Designing a minibinder against the chaperone NapD

How does a helix sit on a sheet whose surface mixes oily, polar and charged side chains? That is the problem posed by this site on the bacterial chaperone NapD. A binder must cover exposed valines and an isoleucine while accommodating the hydroxyl groups and charges around them, which are costly to bury without partners.

The target sequence: MKQQTEMEYHVTSLVVHAAPGTLEAVTTAIQALEGAEVHASSPEGKLVVTLEGESQGEILDNVEAINRLPGILSSSLIYHQVDSEPVSQTKEIKSEETP

The starting design, a helical minibinder of 81 residues: SDDDAALTLIIFLRVAKRFISSREGIKEDVKRLFKRYLREQYPEGEIKEALKRIKKLVDEIALSEEDREIAKEVLEELINQ

Backbone model:
Amino acid sequence: MKQQTEMEYHVTSLVVHAAPGTLEAVTTAIQALEGAEVHASSPEGKLVVTLEGESQGEILDNVEAINRLPGILSSSLIYHQVDSEPVSQTKEIKSEETP
Amino acid sequence: SDDDAALTLIIFLRVAKRFISSREGIKEDVKRLFKRYLREQYPEGEIKEALKRIKKLVDEIALSEEDREIAKEVLEELINQ
Repeated sequence: MKQQTEMEYHVTSLVVHAAPGTLEAVTTAIQALEGAEVHASSPEGKLVVTLEGESQGEILDNVEAINRLPGILSSSLIYHQVDSEPVSQTKEIKSEETP
Repeated sequence: SDDDAALTLIIFLRVAKRFISSREGIKEDVKRLFKRYLREQYPEGEIKEALKRIKKLVDEIALSEEDREIAKEVLEELINQ
């Protein structure tokens, strides 16, 4: 039984470590994934990646896609944030709950 | 490690930018989270010198000019506290 529309918004941050010489290809492949973005890379071949999606399943699908890329040495989930609250009415706004 | 700390700072920045719209709010949130992280990773007496090393490492990381500016501002403000 569907009672109301709820939107969940998941943001997960990863450090992805790619083998030397694969960094450009891995970056391109990650940026082609829906909801994925590469924000930084280190000289050691580590990438700061965010994955966004409406469900944890979409996030995990992208994590698995990244792990399957040629050249991936490891990936580590660093931070996971869910930006959702049930929207039951519009007249009650918690103005002090700003992130 | 200092390298891991620099990447963690950038992670905190990117997450904060996703949920906070003002530059000042972003910096405040990142400073709060990064200070907690540093206390977990470094002895208290070593934190200021670690921040200086991390600031130099941010120059070696490939990231947007805006993100580099914000990251370095956060680090400088923490160093001078």

Every structure and binding outcome here is computed, and none has been measured. Each variant is made from the running best and compared with it, beginning with the starting design.

Variant 1. What does Leu7Phe/Phe19His do to the binder's first helix? Leu7 lies against the target's Val15, Lys46 and Val48, while Phe19 touches the target's Gln81. Prediction: affinity is predicted to be far lower, and no reliable binding arrangement emerges. A rigid ring may crowd position 7, or histidine may be too polar at 19, but the pair cannot separate these possibilities.

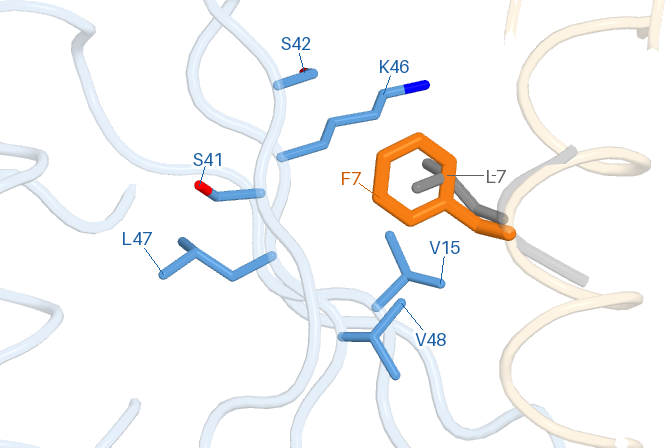
Leu7Phe near target Val15, Lys46 and Val48, with the old side chain gray, the new one orange and target residues blue. Each close-up shows one of several predicted models, with close polar atoms joined by dashes; the text goes by what most predictions agree on, which may be fewer bonds.

Variant 2. How does Arg18Trp fare? The binder's Arg18 rests against the target's Tyr9, hydrogen-bonds to it, and forms a salt bridge with the target's Glu52. Prediction: computed affinity is much lower, and the binder cannot be placed with confidence. Tryptophan probably suffers from bringing a bulky, neutral ring to a spot where a positive charge meets an acid.

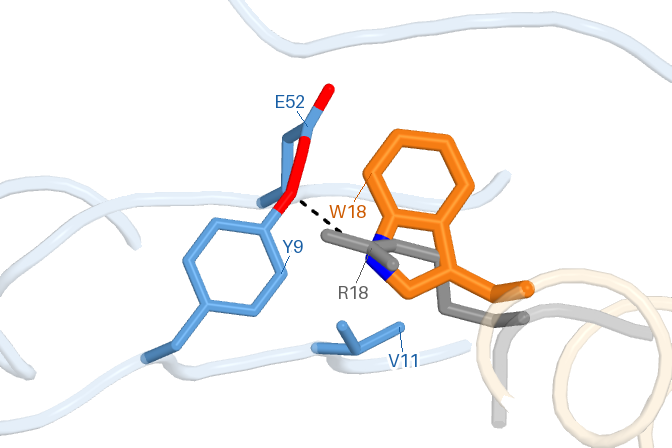
Arg18Trp beside target Tyr9, Val11 and Glu52.

Variant 3. What follows from Arg14Lys, which exchanges one positive side chain for another? The binder's Arg14 both touches and hydrogen-bonds to the target's His39. Prediction: the variant has far lower predicted affinity. Lys14 still touches His39, but the hydrogen bond is gone. In this setting, the cost may come from holding a charged group at the interface without a polar partner.

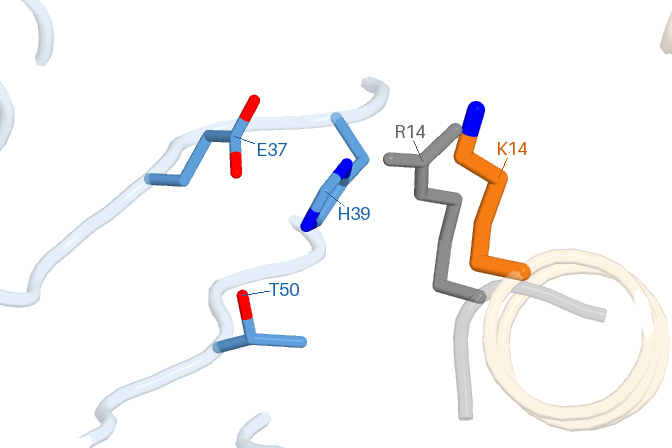
Arg14Lys with target Glu37, His39 and Thr50.

Variant 4. What happens when Leu7Phe/Arg14Lys come together? They replace the leucine lying on the target's Val15, Lys46 and Val48 and the arginine bonded to its His39. Prediction: modelled affinity is again far lower, with no dependable complex to inspect. The lysine alone is enough for a large loss, so we learn little about phenylalanine.

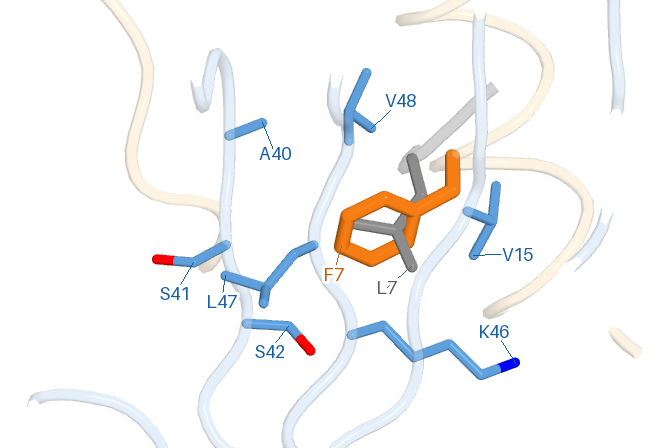
The Leu7Phe mutation among target Val15, Ser42, Lys46 and Val48.

Variant 5. What does Ala62Tyr do in a binder loop? Ala62 shares a backbone-to-backbone hydrogen bond with Ser41, in a target strand. Prediction: expected affinity is about the same, and the starting design remains the running best. Tyr62 makes the same bond, which plausibly explains the tie, since that bond uses no side-chain atoms.

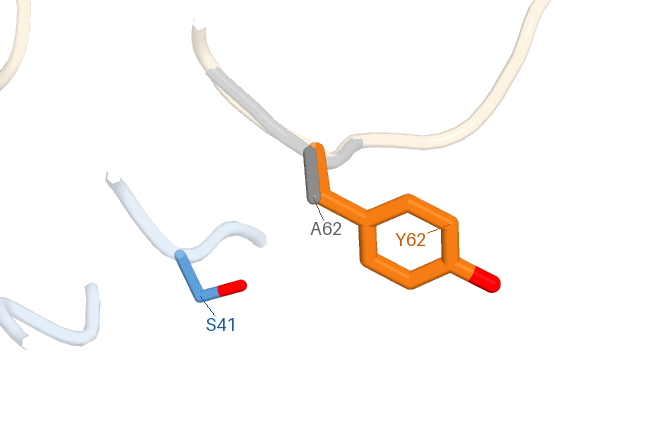
Ala62Tyr next to target Ser41.

Variant 6. How does the interface respond to Ile11Met/Phe19Trp? The binder's Ile11 sits against the target's Ser13, Val48 and Ile78, and Phe19 against its Gln81. Prediction: computed affinity is lower. Both new residues keep the old contacts; Met11 also reaches the target's Leu14, while Trp19 hydrogen-bonds to Gln81 and touches the target's Asp83. These added contacts do not explain the loss, and either mutation could be responsible.

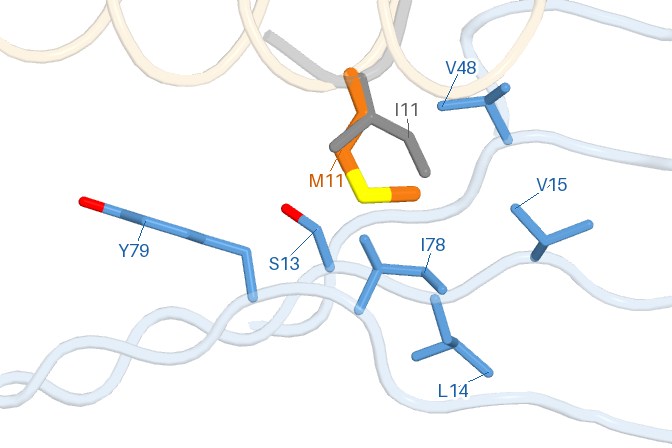
Ile11Met with target Ser13, Leu14, Val48 and Ile78.

Variant 7. Where does Ile10Phe/Ala62Tyr land? The binder's Ile10 covers the target's Ala40 and Val48, and Ala62 makes its backbone bond to Ser41. Prediction: predicted affinity is far lower, and the binder's placement is uncertain. Because Ala62Tyr alone is neutral, suspicion falls on Phe10, whose ring may not fit where isoleucine lies against the sheet.

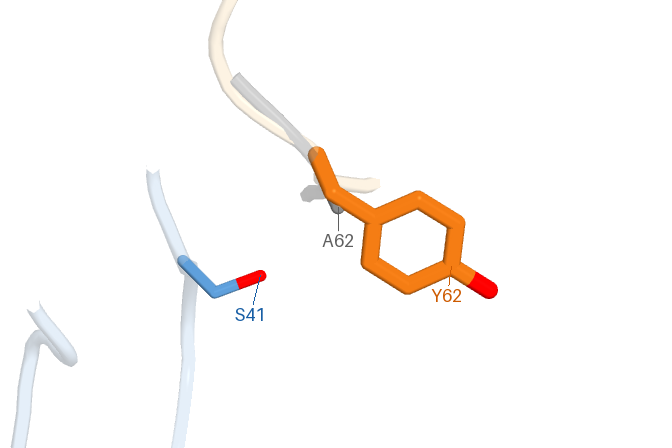
The Ala62Tyr mutation alongside target Ser41.

Variant 8. What would you expect of Ile11Trp? It replaces the isoleucine that meets the target's Ser13, Val48 and Ile78. Prediction: modelled affinity is much lower, and no convincing complex forms. The likely reason is size, since a double ring here could hold the helix away from the target.

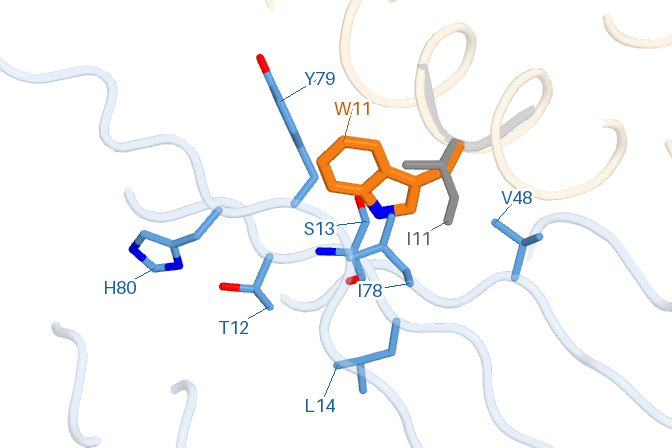
Ile11Trp, laid onto the earlier design's pose, near target Ser13, Val48 and Ile78.

Variant 9. And Ile10Thr/Phe19Trp? Here the binder gives up the isoleucine on the target's Ala40 and Val48 and the phenylalanine on its Gln81. Prediction: computed affinity comes out far lower, without a trustworthy binding geometry. Threonine would offer less nonpolar surface and put a hydroxyl on an oily patch, although Trp19 may share the blame.

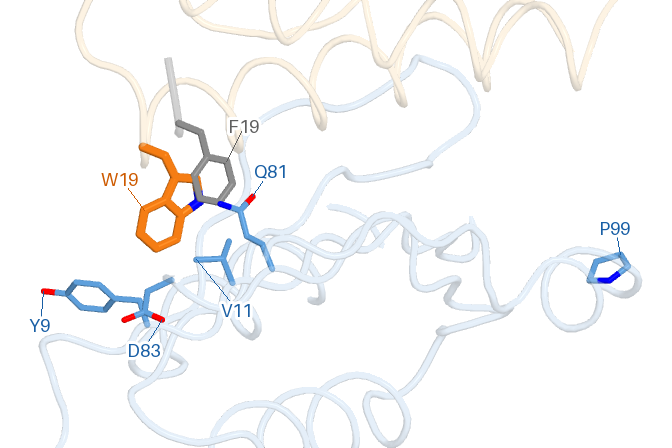
Phe19Trp with target Tyr9, Val11, Gln81 and Asp83.

Variant 10. What does Arg18Lys change? The arginine touches and hydrogen-bonds to the target's Tyr9 and pairs with its Glu52. Prediction: predicted affinity is far higher, and this becomes the running best. Lys18 gives up the Tyr9 hydrogen bond but forms salt bridges with both Glu37 and Glu52 of the target, and lies against its Val11 and Thr50. The binder's Phe19 now meets Tyr9. Lysine's compact charged tip probably fits between the acids better than arginine's broad one.

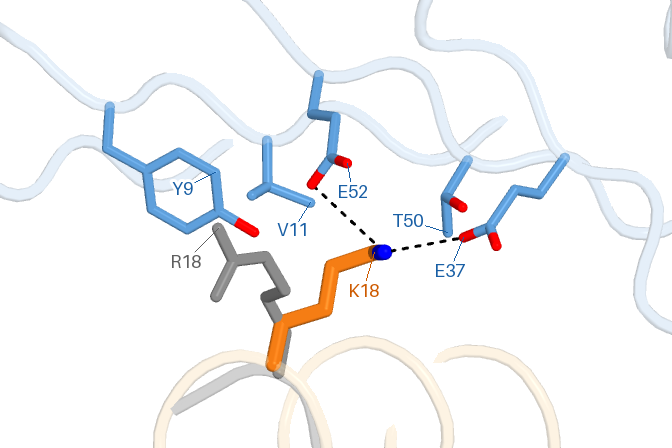
Arg18Lys among target Tyr9, Val11, Glu37, Thr50 and Glu52.

Variant 11. With Lys18 carried forward, what comes of Ile11Ala/Arg14Val? The binder's Ile11 contacts the target's Ser13, Val48 and Ile78, and Arg14 leans on and hydrogen-bonds to its His39. Prediction: modelled affinity is far higher, and both mutations join the running best. Ala11 touches Ile78 and hydrogen-bonds through its backbone to Ser13, while Val14 rests on the target's His39 and Thr50. The binder's Phe12, Val15 and Leu33 gain contacts with the target's Ile78, Ser13 and Tyr79, respectively, though Lys18 leaves Thr50. Smaller side chains seem to let the helix settle closer, but neither mutation can be credited alone. The His39 hydrogen bond is evidently dispensable here.

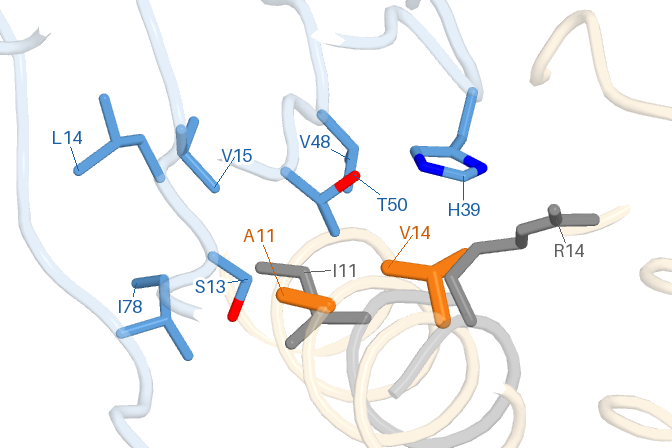
Ile11Ala/Arg14Val with target Ser13, His39, Val48, Thr50 and Ile78.

Variant 12. How does Ala62Ile affect this running best? The binder's Ala62 still bonds to the backbone of the target's Ser41. Prediction: expected affinity is essentially unchanged, so alanine stays. Ile62 preserves the bond, and its branched side chain appears to add nothing. Elsewhere, the binder's Lys18 loses a contact with the target's Tyr9 at no apparent cost.

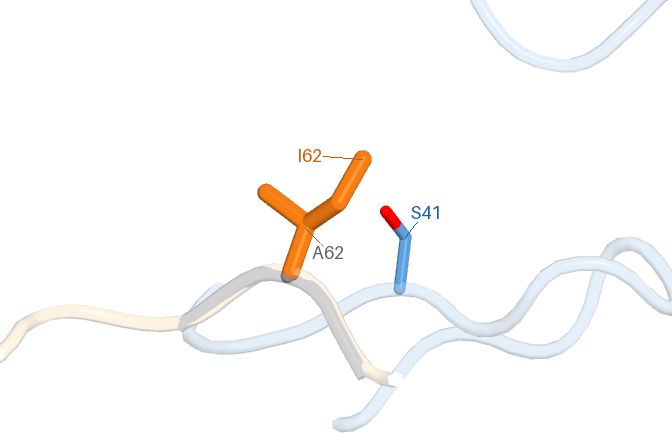
Ala62Ile beside target Ser41.

Variant 13. What about a small polar residue, as in Ala62Ser? Again the contact at stake is the backbone bond to the target's Ser41. Prediction: computed affinity stays about level, and the mutation is not kept. Serine makes the bond just as alanine, tyrosine and isoleucine do, suggesting that this position contributes through its main chain.

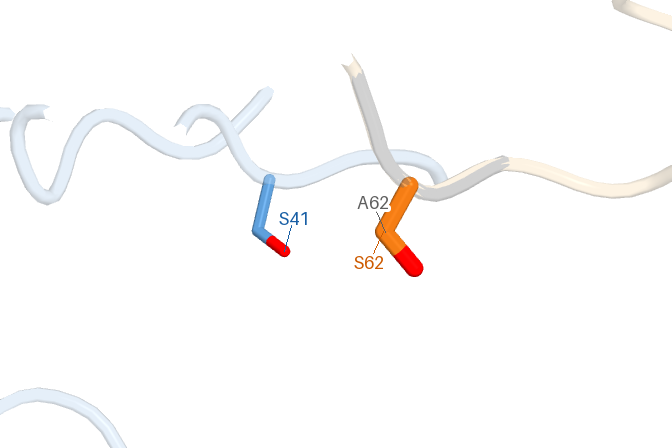
Ala62Ser beside target Ser41.

Variant 14. What is the effect of Glu60Tyr, in the binder's third helix? Glu60 only grazes the target's Pro43. Prediction: there is little change in predicted affinity, and the running best stands. Tyr60 also just brushes the proline, so this position is probably too peripheral for the exchange to matter.

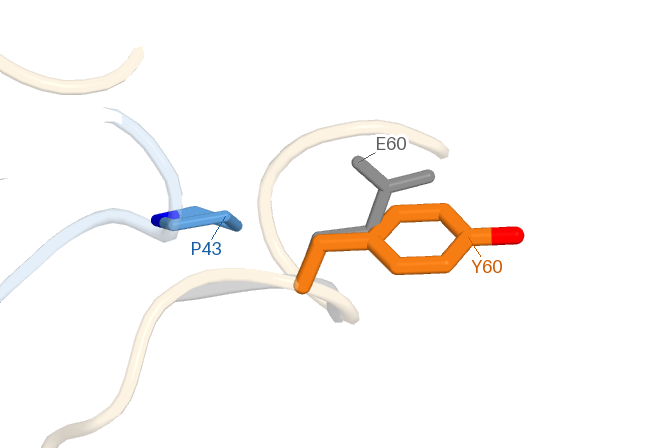
Glu60Tyr near target Pro43.

Variant 15. How does Ala11Leu compare? The binder's Ala11 touches the target's Ile78 and makes a backbone hydrogen bond to its Ser13. Prediction: modelled affinity is far lower. Leu11 contacts the target's Ser13, Val48 and Ile78, and Lys18 regains Thr50, but the hydrogen bond disappears, along with the contacts that the binder's Phe12, Val15 and Leu33 gain in variant 11. This single mutation supports the idea that bulk at position 11 props the helix off the sheet.

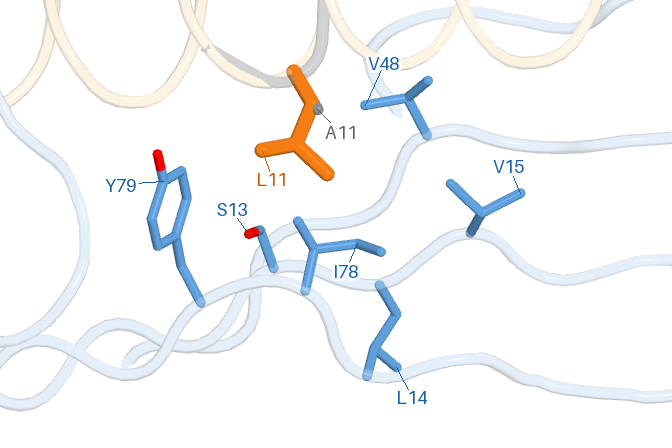
Ala11Leu, with the old binder laid onto the new pose, near target Ser13, Val48 and Ile78.

Variant 16. What results from Ala11Val/Leu33His? Ala11 engages the target's Ser13 and Ile78, while Leu33, in the binder's second helix, lies against the target's Tyr79. Prediction: predicted affinity is lower, and neither mutation is kept. Val11 touches Ser13, Val48 and Ile78 without the backbone bond, and His33 keeps the Tyr79 contact and adds a hydrogen bond. The binder's Lys18, Glu60 and Ile61 gain contacts, while its Phe12, Val14 and Val15 lose some. The resemblance to Leu11 suggests that even valine is too large, though His33 may contribute.

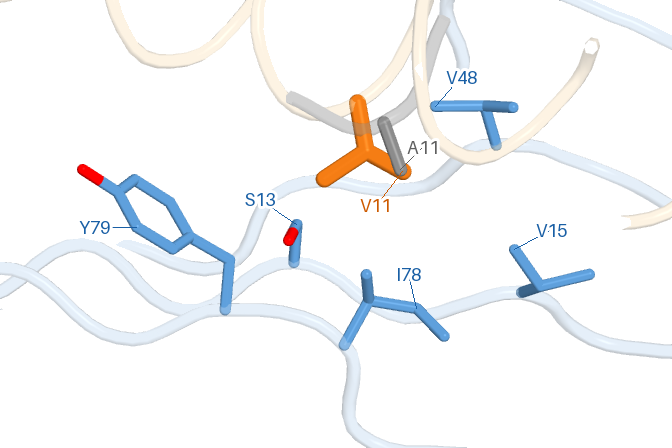
Ala11Val with target Ser13, Val48, Ile78 and Tyr79.

The best design overall is variant 11, carrying Ile11Ala/Arg14Val/Arg18Lys, with a confidently modelled interface and far higher predicted affinity than the start.

Its sequence: SDDDAALTLIAFLVVAKKFISSREGIKEDVKRLFKRYLREQYPEGEIKEALKRIKKLVDEIALSEEDREIAKEVLEELINQ

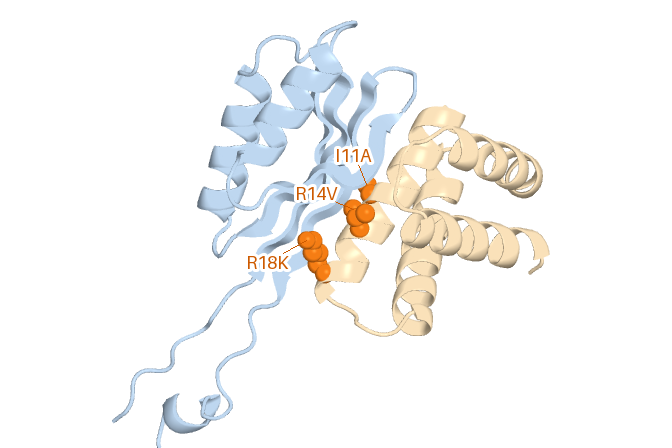
The whole final complex, with the target pale blue, the binder pale orange and the side chains of Ile11Ala/Arg14Val/Arg18Lys as orange spheres.

So what does NapD want from a binder? The predictions favor a first helix lying close along the sheet. Its aliphatic Leu7 and Ile10 cover the patch around the target's Val48, and a small Ala11, accompanied by a compact Val14, appears to let Phe12, Val15 and the second helix's Leu33 reach the target. Charges flank this core: the binder's Lys18 pairs with the target's Glu37 and Glu52, and its Asp4 with the target's Lys46. The binder's Phe19 supplies a ring against the target's Tyr9 and Gln81. Position 62 offers a backbone bond with every side chain tried, and position 60 seems to matter little.

The predictions disfavor side chains larger than alanine at 11, tryptophan at 18 and, in the starting design, lysine at 14. Rings at 7 or 10, threonine at 10 and replacements for Phe19 are suspect too, though they appear only in combinations. Above all, the predictions favor fit over bulk, and they treat arginine and lysine as distinct choices at each position.